# Mutations in a nanobody designed against a PqqD family protein

The target was a PqqD family protein from Sphingomonadales, possibly a single domain of it.

Target sequence: MSAIEKCTSAFIETDVDDEVVIVGLDDGKFFSLKGTGQTIWKLIDGKRDRAAILDRLEDEFDAPRETLARDLDVFLGEIASAGFIQQFTA

Starting nanobody (VHH) sequence: DVQLVESGGGLVQPGGSLRLSCVASGFTFSTHHMGWVRQAPGKGLEWVSEIRKGGSITYADSVKGRFAISRDNAKNTLYLQMNRLKPEDTAVYYCARGEGEVLNMWYAGQGTQVTVSS

Backbone model:
């Protein structure tokens, strides 16, 4: 329900070509994002909630909505566990 | 805690071979896509190879026919056999765990250095 925000003090981000690399400052956790994952990361702008992100993914990618929804939840879970976004309860 | 521990890097002459290993812990290894990425000095990350949980394998064009990825789910270990090594293969090689079905999101280990030089 609530807009999803990045915890920008928790990580360093580098854009290279069509890839984003995110490194956690506390534990050095390191993610490489392309395609759908990169798009989700760019859509987290402090203004969109989960539903808005999912709608944009469905518009941009051919994968079934249910697959995109599950992968969005995986993304958000991994990134929240790394401390790179704030947890929200709906 | 999820850990990916790479080993097997080192200094090797052009034309030589190395076998990289990655021991995984803290998650169910057999249910994840696994892969290798590398970073050459002063360059960005380059995807090298992927082995999906179902067993299908892909390679970057630059390594096809020279590198072979494999996994041993019983040992929680990912391998990369590197043959006919070239100076341009010099890089830090990272073991990576893939997330989701279509997500293209990869969690990476600490890396192991491979140096191909005379």
């Amino acid at each position: 329900m609530s807009a999803i925000e990045k915890c920008t003090s928790a990580f360093i981000e580098t854009d290279v070509d069509d890839e984003v690399v995110i490194v956690g400052l506390d534990d050095g956790k390191f993610f490489s994002l392309k395609g759908t994952g990169q798009t989700i990361w760019k859509l987290i702008d402090g203004k969109r909630d989960r539903a808005a992100i999912l709608d944009r993914l469905e518009d941009e990618f051919d994968a079934p909505r249910e697959t995109l929804a599950r992968d969005l939840d995986v993304f958000l879970g991994e990134i929240a566990s790394a401390g790179f976004i704030q947890q929200f309860t709906a | 805690d999820v850990q990916l521990v790479e080993s097997g890097g080192g200094l090797v002459q052009p034309g030589g071979s190395l076998r990289l290993s990655c021991v995984a812990s803290g998650f169910t290894f057999s249910t994840h896509h696994m892969g290798w990425v590398r970073q050459a000095p002063g360059k960005g990350l380059e995807w090298v190879s992927e082995i999906r949980k179902g067993g299908s394998i892909t390679y970057a064009d630059s390594v096809k026919g020279r590198f072979a990825i494999s996994r041993d789910n019983a040992k929680n270990t990912l391998y990369l056999q590197m043959n006919r090594l070239k100076p341009e293969d010099t890089a830090v090689y990272y073991c990576a765990r893939g997330e989701g079905e279509v997500l293209n999101m990869w969690y990476a280990g600490q890396g192991t250095q491979v140096t191909v030089s005379s």

Residues were numbered sequentially along each chain, without an antibody scheme. The target site combined strands carrying V21 and K29 to L33, a short loop at K34, and helices carrying T36, G37 and residues from T67 to I79. The nanobody met it mainly through its own stretch from R97 to A108. All structures and effects on binding were computed, and none was tested by experiment.

## G100R

The starting nanobody served as the first working design. Its G100, which only grazed target D71 and V74, became arginine. The mutation was predicted to diminish binding severely. No reliable bound arrangement emerged, possibly because the position had little room for a side chain or needed glycine's backbone freedom. Glycine stayed.

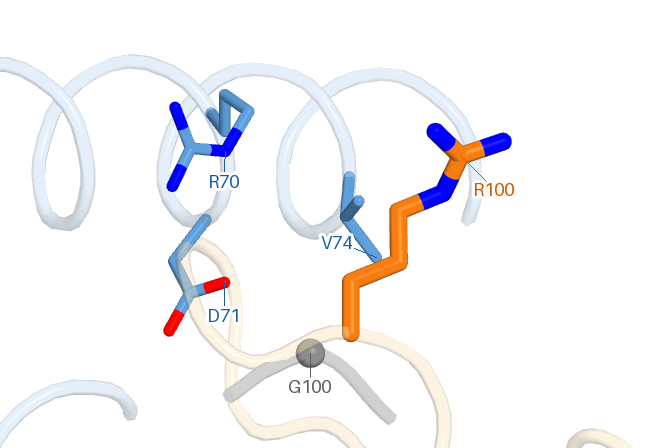
G100R laid onto the earlier design's pose, with the old residue in gray, the new side chain in orange, and target R70, D71 and V74 in blue. These views use one predicted model apiece and draw its polar contacts as dashes; the text counts only contacts that most of the models share.

## L103S

Serine replaced binder L103, which nestled against target D71, V74 and F75 while its backbone hydrogen-bonded to G37 and D71. Predicted binding was greatly reduced. The mutant could not be placed with confidence and was dropped. A small polar side chain probably could not cover this hydrophobic patch.

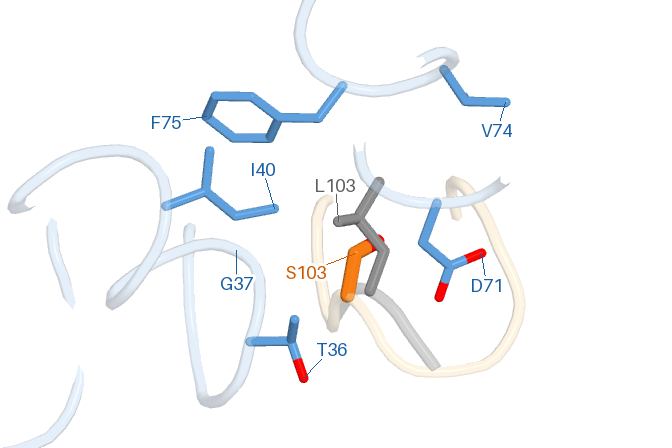
L103S with target T36, G37, I40, D71, V74 and F75.

## E101P

Binder E101 lay against target T67, formed a salt bridge with R70 and made a backbone hydrogen bond to D71. Changing it to proline was predicted to be highly damaging. There was no convincing complex, and glutamate was retained. Proline lacks both the charge and the backbone NH, and it restricts the chain, so any of these changes could have been responsible.

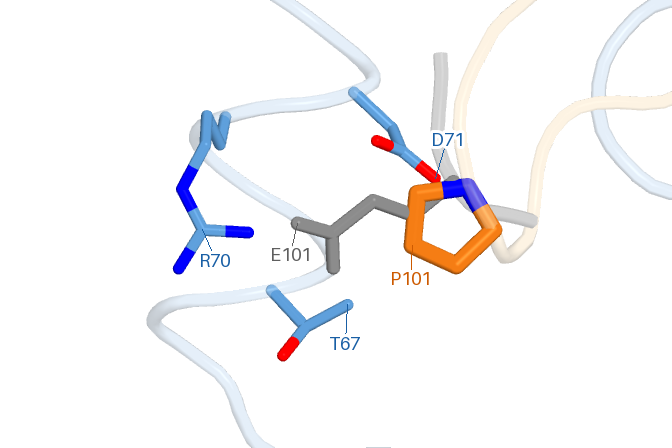
E101P beside target T67, R70 and D71.

## R52S

In the binder's CDR2, R52 had no lasting contact with the target and was mutated to serine. This was predicted to boost binding. Serine made no steady contact either, so the contacts did not explain the gain. R52S entered the working design.

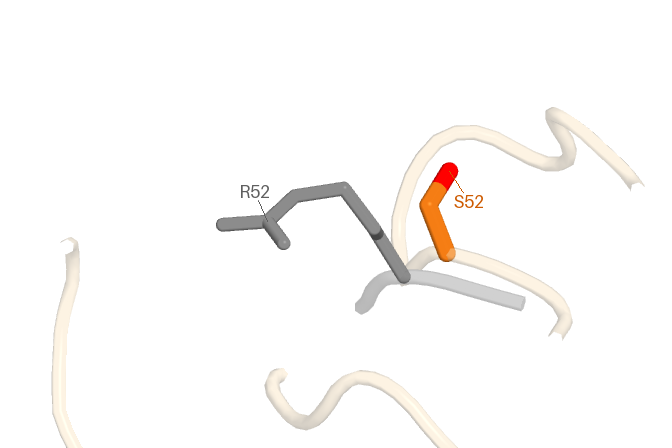
R52S, with no target residue close enough to be drawn.

## V102E

This mutant put glutamate in place of binder V102, which touched target A63 and T67 and hydrogen-bonded through its backbone to T36 and D71. Predicted binding was essentially unchanged. Glutamate kept both bonds and the T67 contact but lost A63, while binder L103 gained contact with target T36. The backbone seemed to matter more than the side chain here. The working design kept valine.

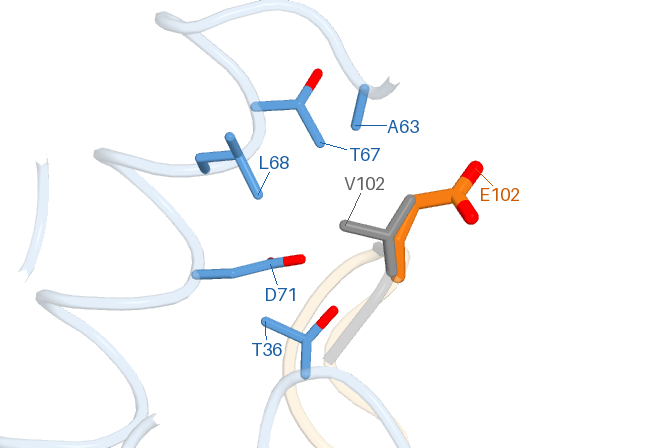
V102E among target T36, A63, T67, L68 and D71.

## L103G

Glycine removed the side chain with which binder L103 contacted target D71, V74 and F75. The mutation was predicted to be strongly deleterious and was set aside. Its binding mode was uncertain. Glycine can still form backbone hydrogen bonds, which suggested that these were insufficient without leucine's packing, although added flexibility may also have hurt.

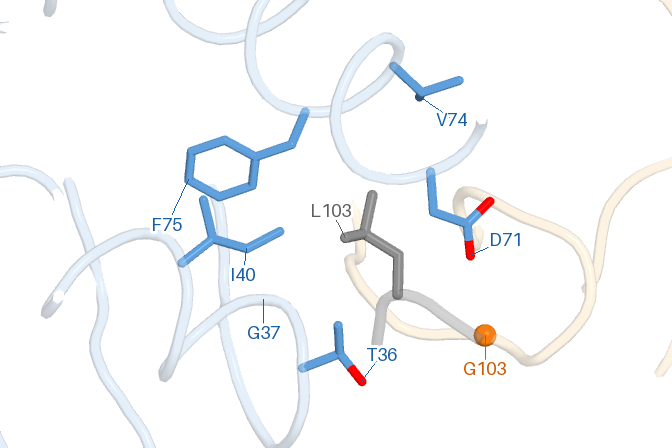
L103G laid onto the earlier design's pose, near target G37, D71, V74 and F75.

## N104G

Binder N104, which rested against target K34 and shared a backbone hydrogen bond with it, became glycine. Predicted binding was reduced. The hydrogen bond survived, but the packing at this position vanished. Elsewhere, binder W47 picked up target K34 and binder V102 lost target A63. Asparagine probably helped by covering the lysine or steadying the backbone, and it was kept.

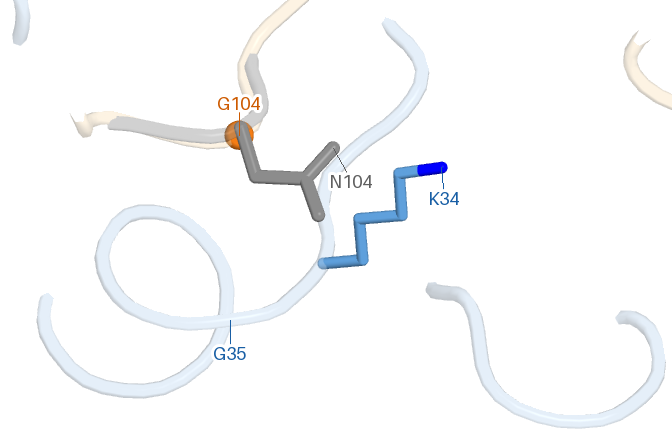
N104G next to target K34 and G35.

## L103Q

Glutamine was substituted for binder L103, the leucine seated against target D71, V74 and F75. The change was predicted to diminish binding sharply. No trustworthy complex was obtained, and leucine remained. Glutamine is roughly leucine's size but ends in a polar amide, so the patch appeared to need hydrophobic character as well as bulk.

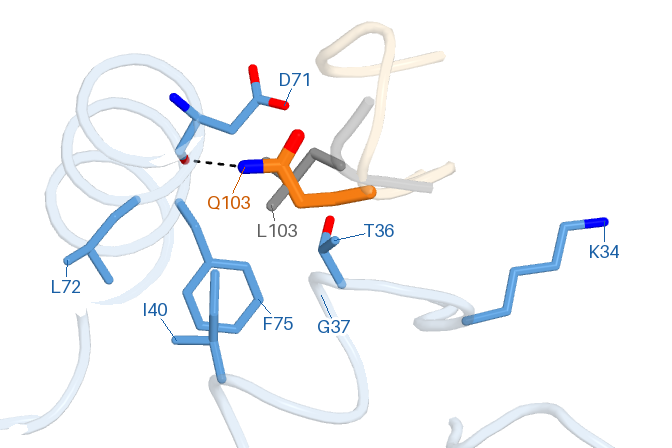
L103Q with target K34, T36, G37, I40, D71, L72 and F75.

## M105L

Binder M105 sat in a hydrophobic pocket of target F31, L33, F75 and I79, between strand and helix. Leucine in its place was predicted to be deleterious. It kept the first three contacts but touched target E78 instead of I79. A new salt bridge from binder E50 to target K34 and a contact between binder E99 and target V74 did not compensate. The longer, unbranched methionine likely fitted better, and it stayed.

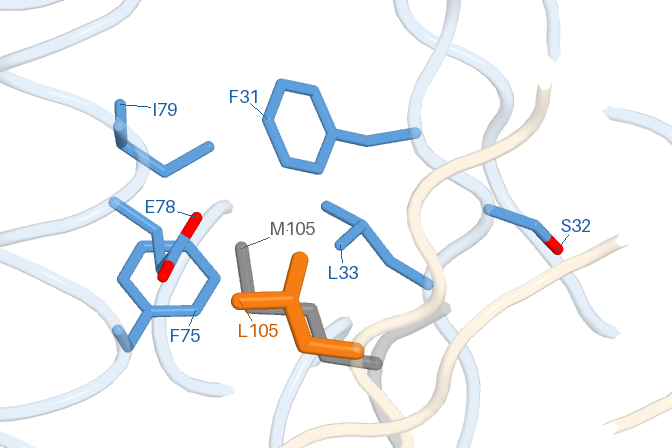
M105L among target F31, L33, F75, E78 and I79.

## G100L

Leucine replaced binder G100, which had only slight contact with target D71 and V74. Predicted binding was much reduced, and the mutant, which had no dependable pose, was discarded. With both a charged and a hydrophobic replacement failing, crowding or backbone strain seemed the likeliest cause.

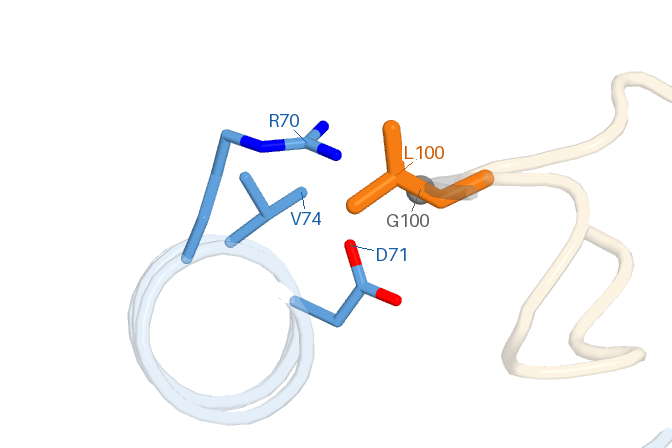
G100L beside target R70, D71 and V74.

## V102D

Binder V102, in contact with target A63 and T67 and backbone-bonded to T36 and D71, was changed to aspartate. The mutation was predicted to be about neutral. Both hydrogen bonds persisted, although the packing was lost and the new carboxylate lay near the like charge of target D71. Binder L103 gained target T36, while binder E101 lost target T67. This again pointed to a mainly backbone role. The mutation was not carried forward.

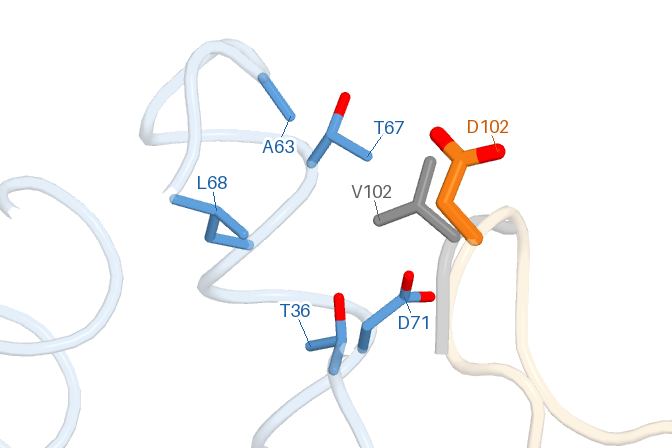
V102D among target T36, A63, T67, L68 and D71.

## H33D

Aspartate replaced H33, a binder CDR1 residue without persistent target contacts. Predicted binding was improved. D33 also had no steady partner on the target, leaving the reason unresolved. H33D joined R52S in the working design.

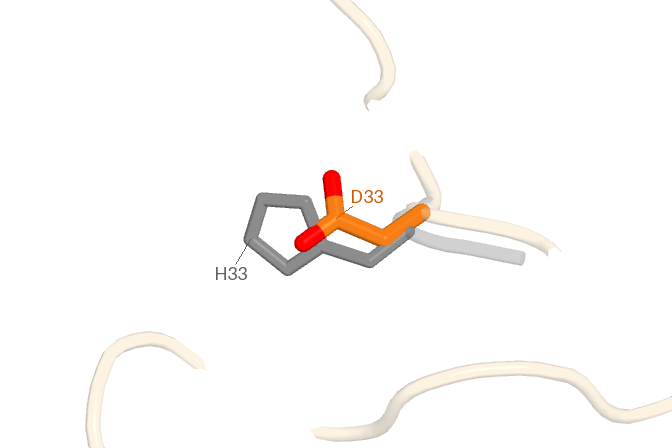
H33D, with no target residue near enough to appear.

## E99M

Binder E99, which pressed against target E78 and brought two negative charges close together, became methionine. The mutation was predicted to be beneficial. M99 still touched E78 and also reached target F31. Relief of repulsion and added hydrophobic packing were both plausible contributors. E99M was added to the working design.

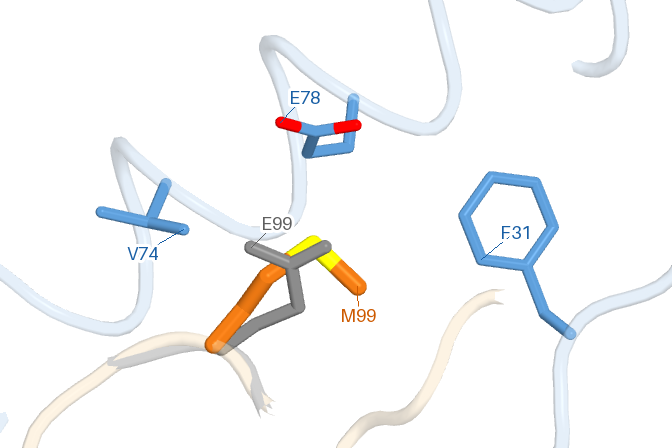
E99M with target F31, V74 and E78.

## L103G revisited

In the updated working design, binder L103 still lay against target D71, V74 and F75, and it was again cut back to glycine. This was predicted to be severely damaging. Once more the nanobody had no well-defined placement, suggesting that gains elsewhere had not relieved its dependence on this side chain. Leucine was retained.

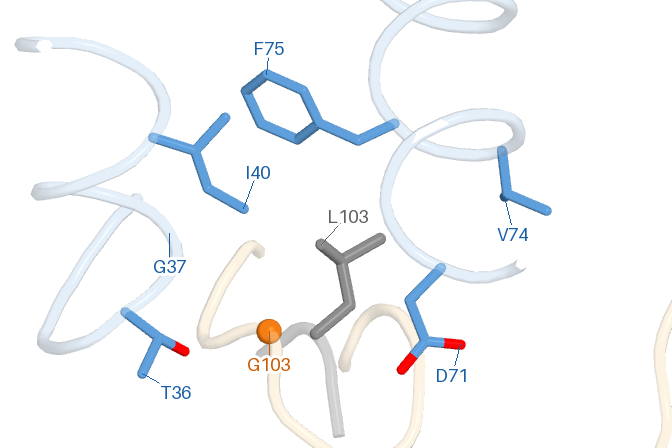
L103G with target T36, G37, I40, D71, V74 and F75.

## V102E revisited

Glutamate was retried at binder V102, which now packed only against target T67 while keeping its backbone bonds to T36 and D71. It was predicted to be tolerated, with no clear gain. All three contacts remained. Binder L103 and Q110 gained contacts with target T36 and K29, respectively, while binder E101 came near the like charge of target D71. These shifts may have been minor or offsetting. Valine stayed.

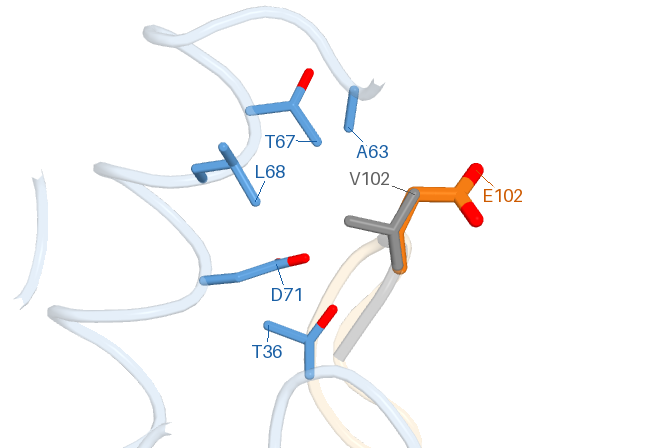
V102E near target T36, A63, T67, L68 and D71.

## M105W

Tryptophan replaced binder M105 in the pocket of target F31, L33, F75 and I79. Predicted binding was drastically reduced. The ring kept the first three contacts, lost I79, reached target D71 and V74, and hydrogen-bonded to E78. Binder W47, V102 and L103 gained contacts with target K34, L68 and I40, respectively. However, binder M99 lost target F31 and E78, and binder L103 lost its backbone bond to target G37. The bulky ring probably displaced its neighbors at a cost the new contacts could not repay. The mutant was rejected.

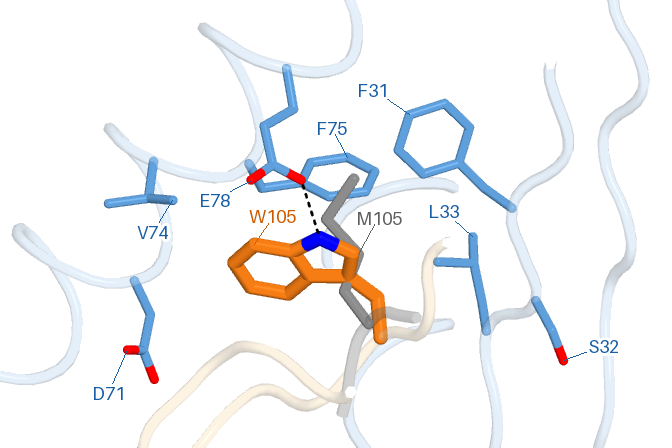
M105W among target F31, L33, D71, V74, F75 and E78.

## The final design and what the target wants

The best design carried R52S, H33D and E99M. Its predicted binding was greatly improved over the start, and its interface was modeled with confidence.

Final nanobody sequence: DVQLVESGGGLVQPGGSLRLSCVASGFTFSTHDMGWVRQAPGKGLEWVSEISKGGSITYADSVKGRFAISRDNAKNTLYLQMNRLKPEDTAVYYCARGMGEVLNMWYAGQGTQVTVSS

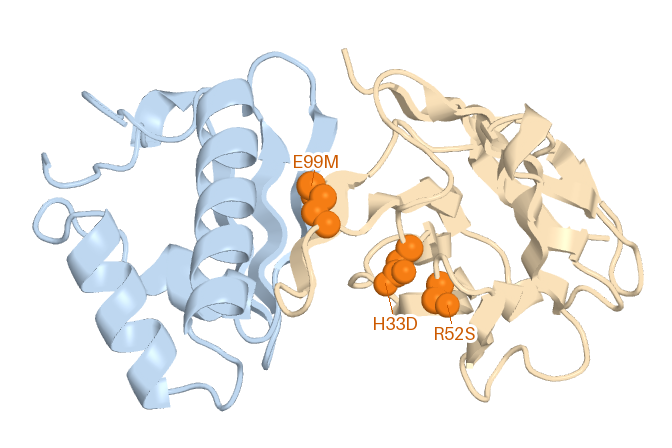
The final complex, with the target in pale blue, the binder in pale orange and side chains that differ from the start as orange spheres.

The predictions favored a binder with two well-fitted hydrophobic side chains: leucine at 103 against target V74 and F75, and methionine at 105 among target F31, L33, F75 and I79. Small or polar residues at 103 fared very poorly. At 105, branched leucine was unfavorable and bulky tryptophan much more so.

Around these anchors, binder positions 101 to 104, 106 and 108 made backbone hydrogen bonds to the target. The models preferred glycine at 100, glutamate over proline at 101, and asparagine over glycine at 104, whereas 102 accepted valine or either acidic residue. Binder L45, Y94 and Y107 added packing on the target's strands, and binder R97 paired with target E78, though none of these was varied.

At binder position 99, the predictions favored uncharged methionine over a negative charge beside target E78. They also favored serine at binder position 52 and aspartate at 33, for reasons that direct contacts did not reveal.